The surface covered by the binder is built mainly of β-strands, with a few loop residues alongside, and it mixes aliphatic and aromatic side chains with charged ones. It belongs to a bacterial WGR domain-containing protein, and the binder is a nanobody of 118 residues.

Target sequence: MDFEQAPDSFGYIVFDRTDREADARRFYMIAWQSTLLDDGAVVRVFGRKGRWKRIITTPYPSLQAAWPLIRATVKTRLRHQYRIVESG

Starting nanobody: QVQLQESGGGLVQPGGSLRLSCAASGSISGINVMGWYRQVPGKERELVATILPKGTTRFADSARGRFTISRGNAKNTVYLQMNNLKPEDTAVYYCWSLIISGGTEETWGQGTQVTVSS

Residues are numbered sequentially along each chain, with no antibody numbering scheme. All structures and binding changes here are computed, and none is measured.

At the start, the nanobody's CDR1 rests on the target's Tyr12, Met29 and Trp52. CDR2 hydrogen-bonds to the strand carrying Val85 and Glu86, CDR3 reaches Val43, Val45 and Ile55, and framework residues meet Arg25, Gly50 and Arg51. Each round alters the binder and compares it with the baseline, the best design so far.

Round 1 tests P53K in CDR2. All told, the variant is predicted to bind the target much more weakly. The binder's Pro53 packs against the target's Tyr12, whereas the lysine variant has no reliable bound pose from which to read new contacts. Proline offers the aromatic ring a compact nonpolar partner and also restrains the loop backbone. A flexible, charged lysine plausibly gives up both advantages.

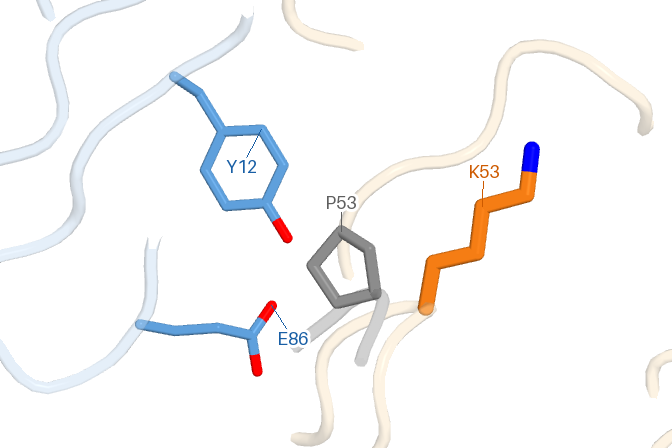
P53K laid onto the earlier design's pose near Tyr12 and Glu86, with the old side chain gray, the new one orange and target residues blue. The close-ups each come from a single predicted structure, whose polar contacts are dashed; the discussion ignores those that don't recur across predictions.

Round 2 combines V33I in CDR1 with G102R in CDR3. The binder with this pair is a stronger predicted hit than the baseline. Val33 lay against the target's Trp52, while the larger Ile33 meets Met29. Gly102 only grazed Gln33, but Arg102 reaches the target's Thr35 and forms a salt bridge with Asp39. Elsewhere, the binder's Arg58 stops packing on Asp16, and its Leu98 leaves Val45. The added nonpolar bulk and the new charge pair could each help, and their effects cannot be separated. Both replacements enter the baseline.

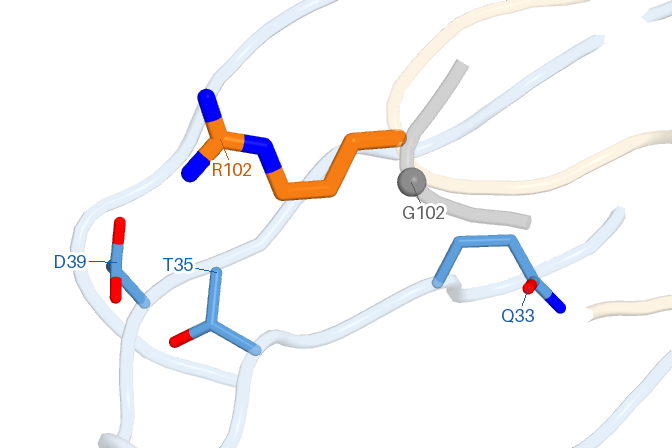
G102R with the target's Gln33, Thr35 and Asp39.

Round 3 makes the CDR2 replacement T50I, which seems to leave predicted affinity intact. Although the binder's Thr50 touched the target's Trp52 in the starting design, it has no consistent partner in the current baseline, and isoleucine finds none either. The binder's Leu47 slips off Gly50 at no evident cost. Extra hydrophobicity appears to earn nothing when it meets no target surface, and Thr50 stays.

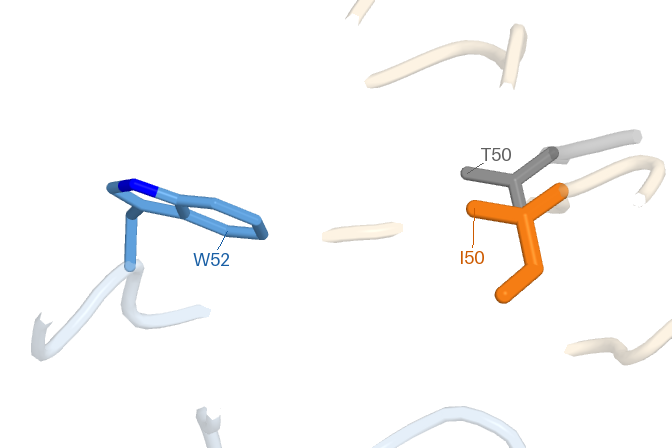
T50I with the target's Trp52.

Round 4 tries P53W. As far as predicted binding goes, it is strongly detrimental. The contact between Pro53 and the target's Tyr12 gives way to a complex that cannot be placed with confidence. Tryptophan might seem a natural partner for tyrosine, but it is much bulkier than proline and does not restrain the backbone in the same way. Taken with lysine, it suggests that this site depends on proline's size or shape, so proline is kept.

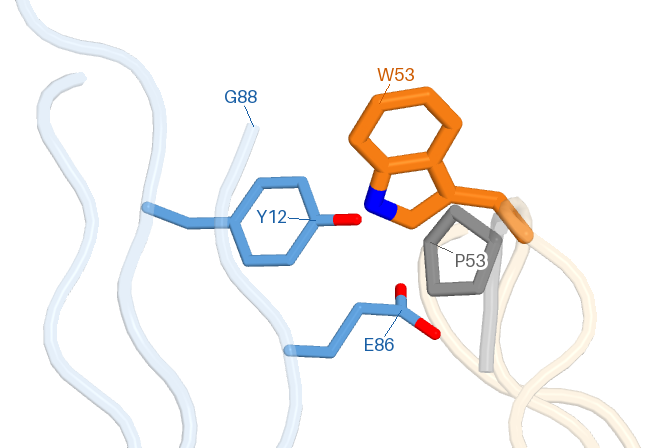
P53W laid onto the earlier design's pose near the target's Tyr12, Glu86 and Gly88.

Round 5 introduces T104L in CDR3, and predicted affinity improves over the baseline. Thr104 packed against the target's Ile55, and Leu104 keeps that contact while adding Val45. Exchanging a hydroxyl-bearing side chain for a nonpolar one probably suits this aliphatic patch.

The surrounding interface also adjusts. The binder's Ile100 shifts from Val43 to Val45, Leu98 meets Trp52, and Gly55 gains a backbone hydrogen bond to Glu86. Its Arg102 leaves Thr35, and Leu47 leaves Gly50. The benefit may therefore extend beyond the leucine's own contacts. T104L is carried forward.

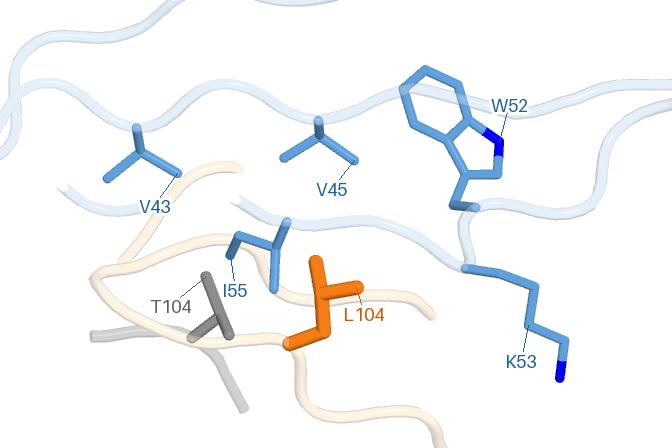
T104L with the target's Val43, Val45, Trp52, Lys53 and Ile55.

Round 6 pairs P53N with the CDR3 replacement G103V. This form of the binder is expected to grip the target far less tightly. In the baseline, Pro53 rests on the target's Tyr12 and Gly103 just brushes Ile55, but the variant yields no trustworthy pose. The earlier results at position 53 cast suspicion on the loss of proline, although a contribution from valine cannot be excluded. Neither replacement is kept.

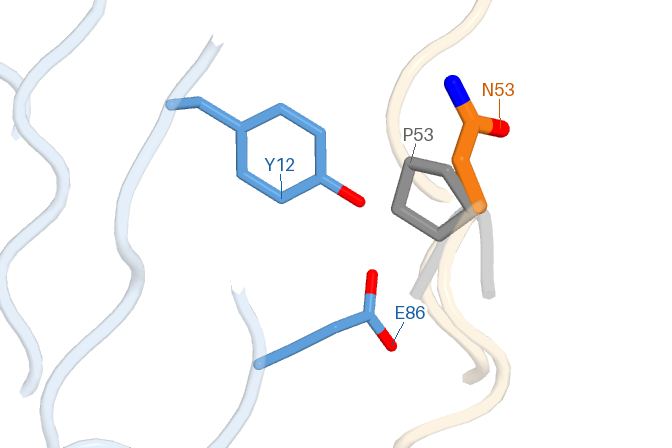
P53N laid onto the earlier design's pose near the target's Tyr12 and Glu86.

Round 7 changes CDR1 with I31L/I33K. All told, the variant binds much more weakly in the prediction. The binder's Ile31 packs against the target's Tyr12 and Met29, and in this baseline its Ile33 lies on Trp52. No dependable arrangement emerges for the new side chains. Leucine moves a branch point and lysine brings charge into a nonpolar contact, so either could spoil the fit. Both isoleucines remain.

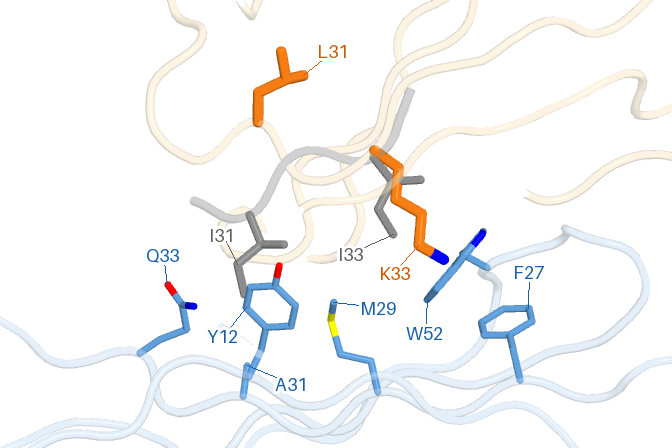
I31L/I33K laid onto the earlier design's pose near target residues including Tyr12, Met29 and Trp52.

Round 8 tests F59M in CDR2, giving a predicted hit comparable to the baseline. Neither phenylalanine nor methionine makes a lasting contact with the target at this position. Swapping one hydrophobic side chain for another away from the contact surface apparently matters little, and the baseline is unchanged.

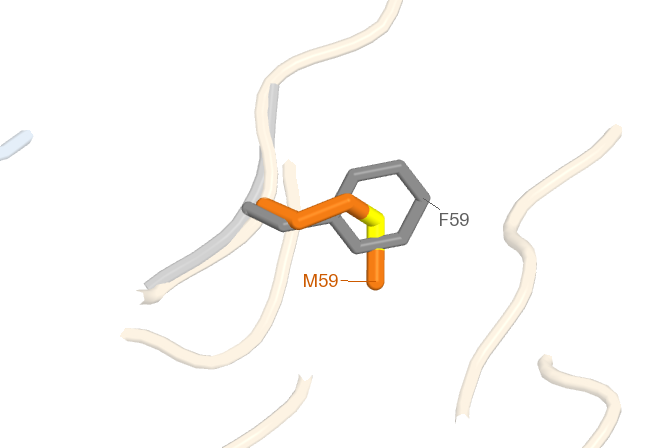
F59M, with no target residue close enough to be drawn.

Round 9 combines G30Y in CDR1 with G55L in CDR2, and the pair seems to diminish predicted affinity sharply. The binder's Gly30 lightly touches the target's Gln33, while Gly55 hydrogen-bonds through its backbone to Glu86. With both replaced, the binding pose becomes uncertain. Glycine allows close approaches and backbone angles that larger residues disfavor, which could matter at either site. Both glycines are retained.

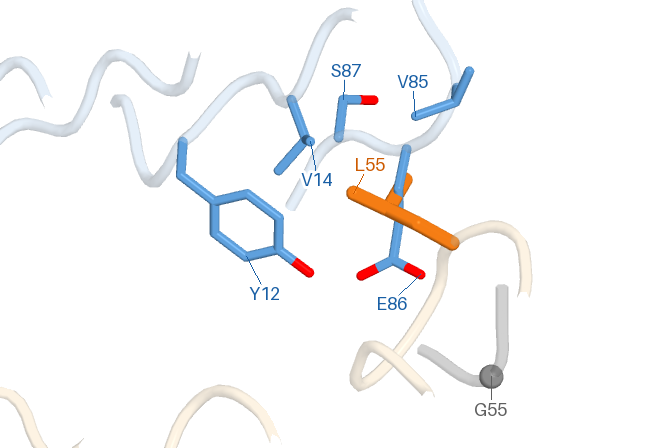
G55L laid onto the earlier design's pose near target residues including Val85, Glu86 and Ser87.

Round 10 makes S101A in CDR3. As far as binding the target goes, it is predicted to be neutral. Ser101 skims the target's Gln33 and Val43, and alanine does the same while also grazing Ile55. The serine hydroxyl appears dispensable, but alanine gains too little contact to displace it from the baseline.

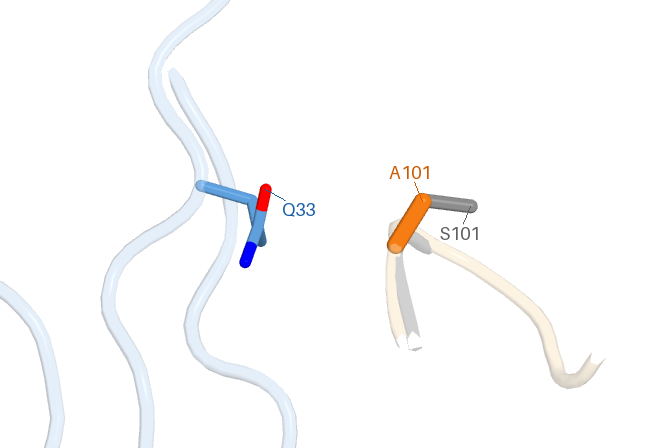
S101A with the target's Gln33.

Round 11 joins I31S to the CDR2 replacement T56R, and computed affinity falls far below the baseline. The binder's Ile31 covers the target's Tyr12 and Met29. Its Thr56 packs against Val85 and Glu86, hydrogen-bonding to the backbone of the former and, through both backbone and side chain, to the latter. The variant has no convincing pose.

Serine would remove nonpolar surface. Arginine, despite a charge complementary to glutamate, is unlikely to reproduce threonine's short-range bonding geometry. The loss cannot be assigned to either replacement alone, and both are discarded.

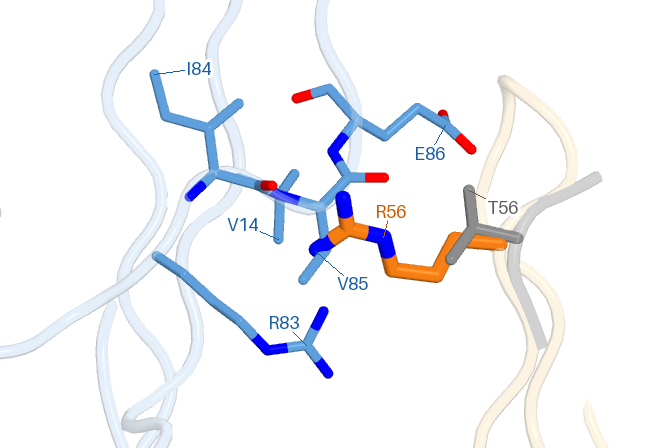
T56R laid onto the earlier design's pose near target residues including Arg83, Val85 and Glu86.

Round 12 tries I31L/L52I. This form of the binder is modelled as gripping the target much less tightly. The baseline sets Ile31 against the target's Tyr12 and Met29, and Leu52 against Val14 and Glu86, whereas the variant cannot be positioned reliably. Leucine and isoleucine are isomers, so the result suggests that branching matters at one or both sites. I31L has now appeared in two unfavorable pairs, but never alone. The baseline stands.

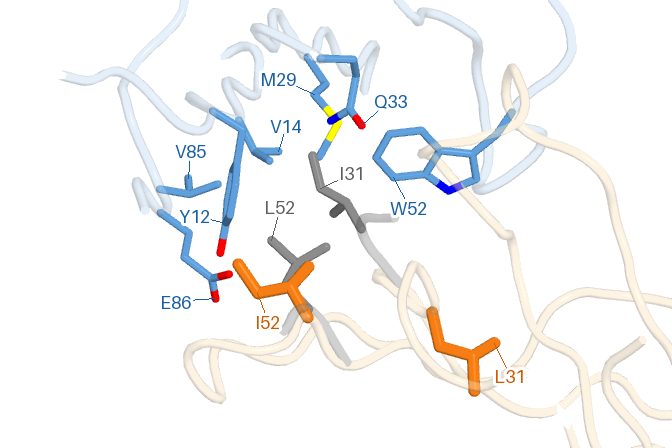
I31L/L52I laid onto the earlier design's pose near target residues including Tyr12, Val14, Met29 and Glu86.

Round 13 introduces R58W in CDR2. All told, the variant is predicted to bind the target more strongly. Arg58 formed a salt bridge with the target's Asp16, but also sat close to the like charge of Arg25. Trp58 hydrogen-bonds to Asp16 and packs against it as well as Val14, Phe27 and Lys49. The indole ring thus keeps a polar link, covers nonpolar surface and removes a likely repulsion, which together seem to outweigh the lost salt bridge.

In the framework, the binder's Tyr37 trades its hydrogen bond to Gly50 for a packing contact, and Leu47 settles against Lys49 and Gly50. Its Ile33 and Trp96 both leave the target's Trp52. R58W joins the baseline.

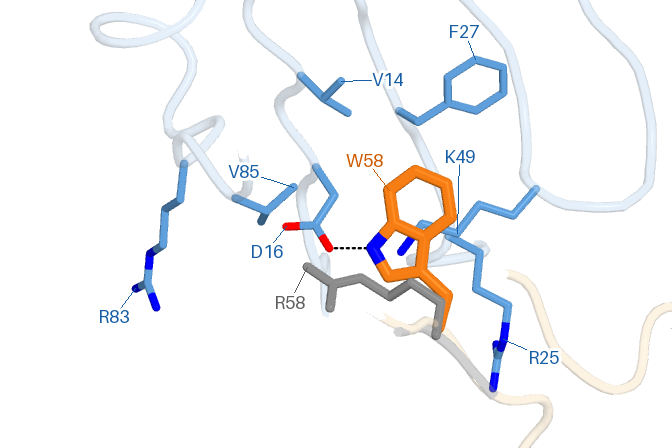
R58W among target residues including Val14, Asp16, Arg25, Phe27 and Lys49.

Round 14 tests G103T, and the resulting binder is a comparable hit to the baseline by prediction. Threonine, like glycine, makes only glancing contact with the target's Ile55. Elsewhere, the binder's Asp61 loses its salt bridge to Arg25 and approaches the like-charged Asp23, without a clear penalty. Tolerance of a branched side chain here points further toward P53N as the cause in round 6, though it does not prove it. Gly103 stays.

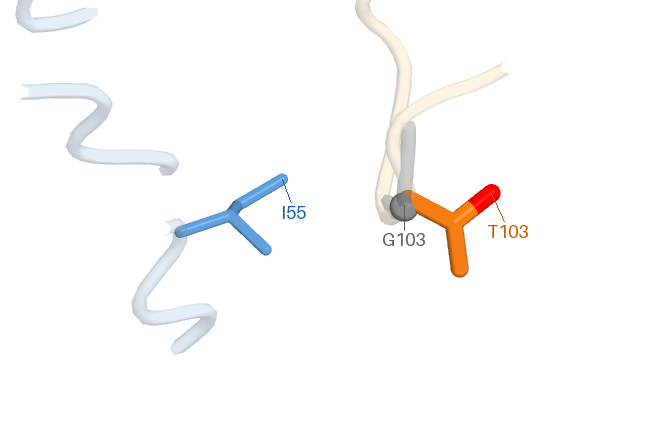
G103T with the target's Ile55.

Round 15 makes L52K, which seems to diminish predicted affinity greatly. The binder's Leu52 packs against the target's Val14 and Glu86, and no credible pose is found with lysine. A neighboring glutamate might appear to invite a positive charge, but the position probably needs leucine's particular nonpolar shape against valine, a reading also compatible with round 12. Leucine is retained.

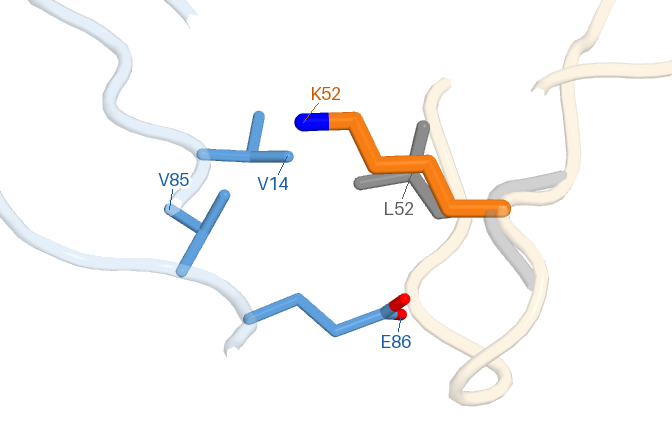
L52K laid onto the earlier design's pose near the target's Val14, Val85 and Glu86.

Round 16 tries L104P. As far as predicted binding goes, the replacement is neutral. Leu104 touches the target's Val45, Lys53 and Ile55, while proline keeps only Ile55. The binder's Ile100 moves from Val45 to Val43, Ile33 regains Met29, and Arg102 exchanges Ala41 and Thr57 for Gln33. These shifts may compensate for the smaller side chain. Since proline does about as well as leucine, nonpolar character may matter more here than reaching Val45. Leu104 is kept.

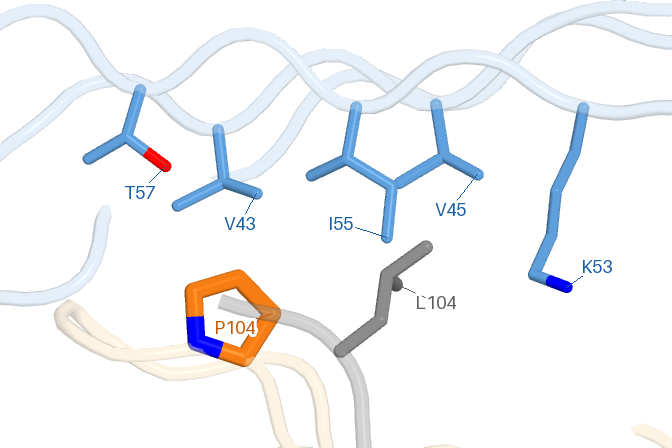
L104P with the target's Val43, Val45, Lys53, Ile55 and Thr57.

The best design overall is the one from round 13, carrying V33I/R58W/G102R/T104L. It has a confidently modelled interface and is predicted to bind far better than the starting nanobody.

Final nanobody: QVQLQESGGGLVQPGGSLRLSCAASGSISGINIMGWYRQVPGKERELVATILPKGTTWFADSARGRFTISRGNAKNTVYLQMNNLKPEDTAVYYCWSLIISRGLEETWGQGTQVTVSS

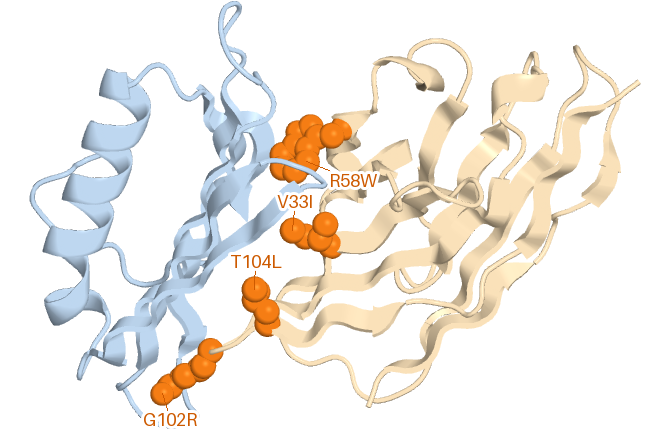
The whole final complex, with the target pale blue, the binder pale orange and the side chains that differ from the start shown as orange spheres.

Against this target, the predictions favor a closely fitted CDR2. The binder's Pro53 meets Tyr12, its Leu52 meets Val14, and Lys54, Gly55 and Thr56 hydrogen-bond to Glu86. At position 58 they favor tryptophan, which covers the target's Val14 and Phe27 while still bonding to Asp16. In CDR1, Ile31 on Tyr12 and Met29 is best preserved, although it was only ever changed alongside another residue.

In CDR3, the predictions favor nonpolar side chains facing the target's Val45 and Ile55, supplied by Ile100 and Leu104. Ile33 and Arg102 are supported only as a pair, and in the final model Arg102 contacts Ala41 and Thr57 instead of Asp39. The framework's Tyr37 and Leu47 cover the target's Gly50, and salt bridges join the binder's Asp61 to Arg25 and its Glu106 to Lys53.

The replacements tried at binder positions 50, 59, 101 and 103, which contact the target little or not at all, offer no predicted gain by themselves. The changes to avoid are replacing Pro53, putting a charged lysine at position 52 and, on the less direct evidence of paired replacements, enlarging Gly30 and Gly55 or disturbing Ile31 and Thr56.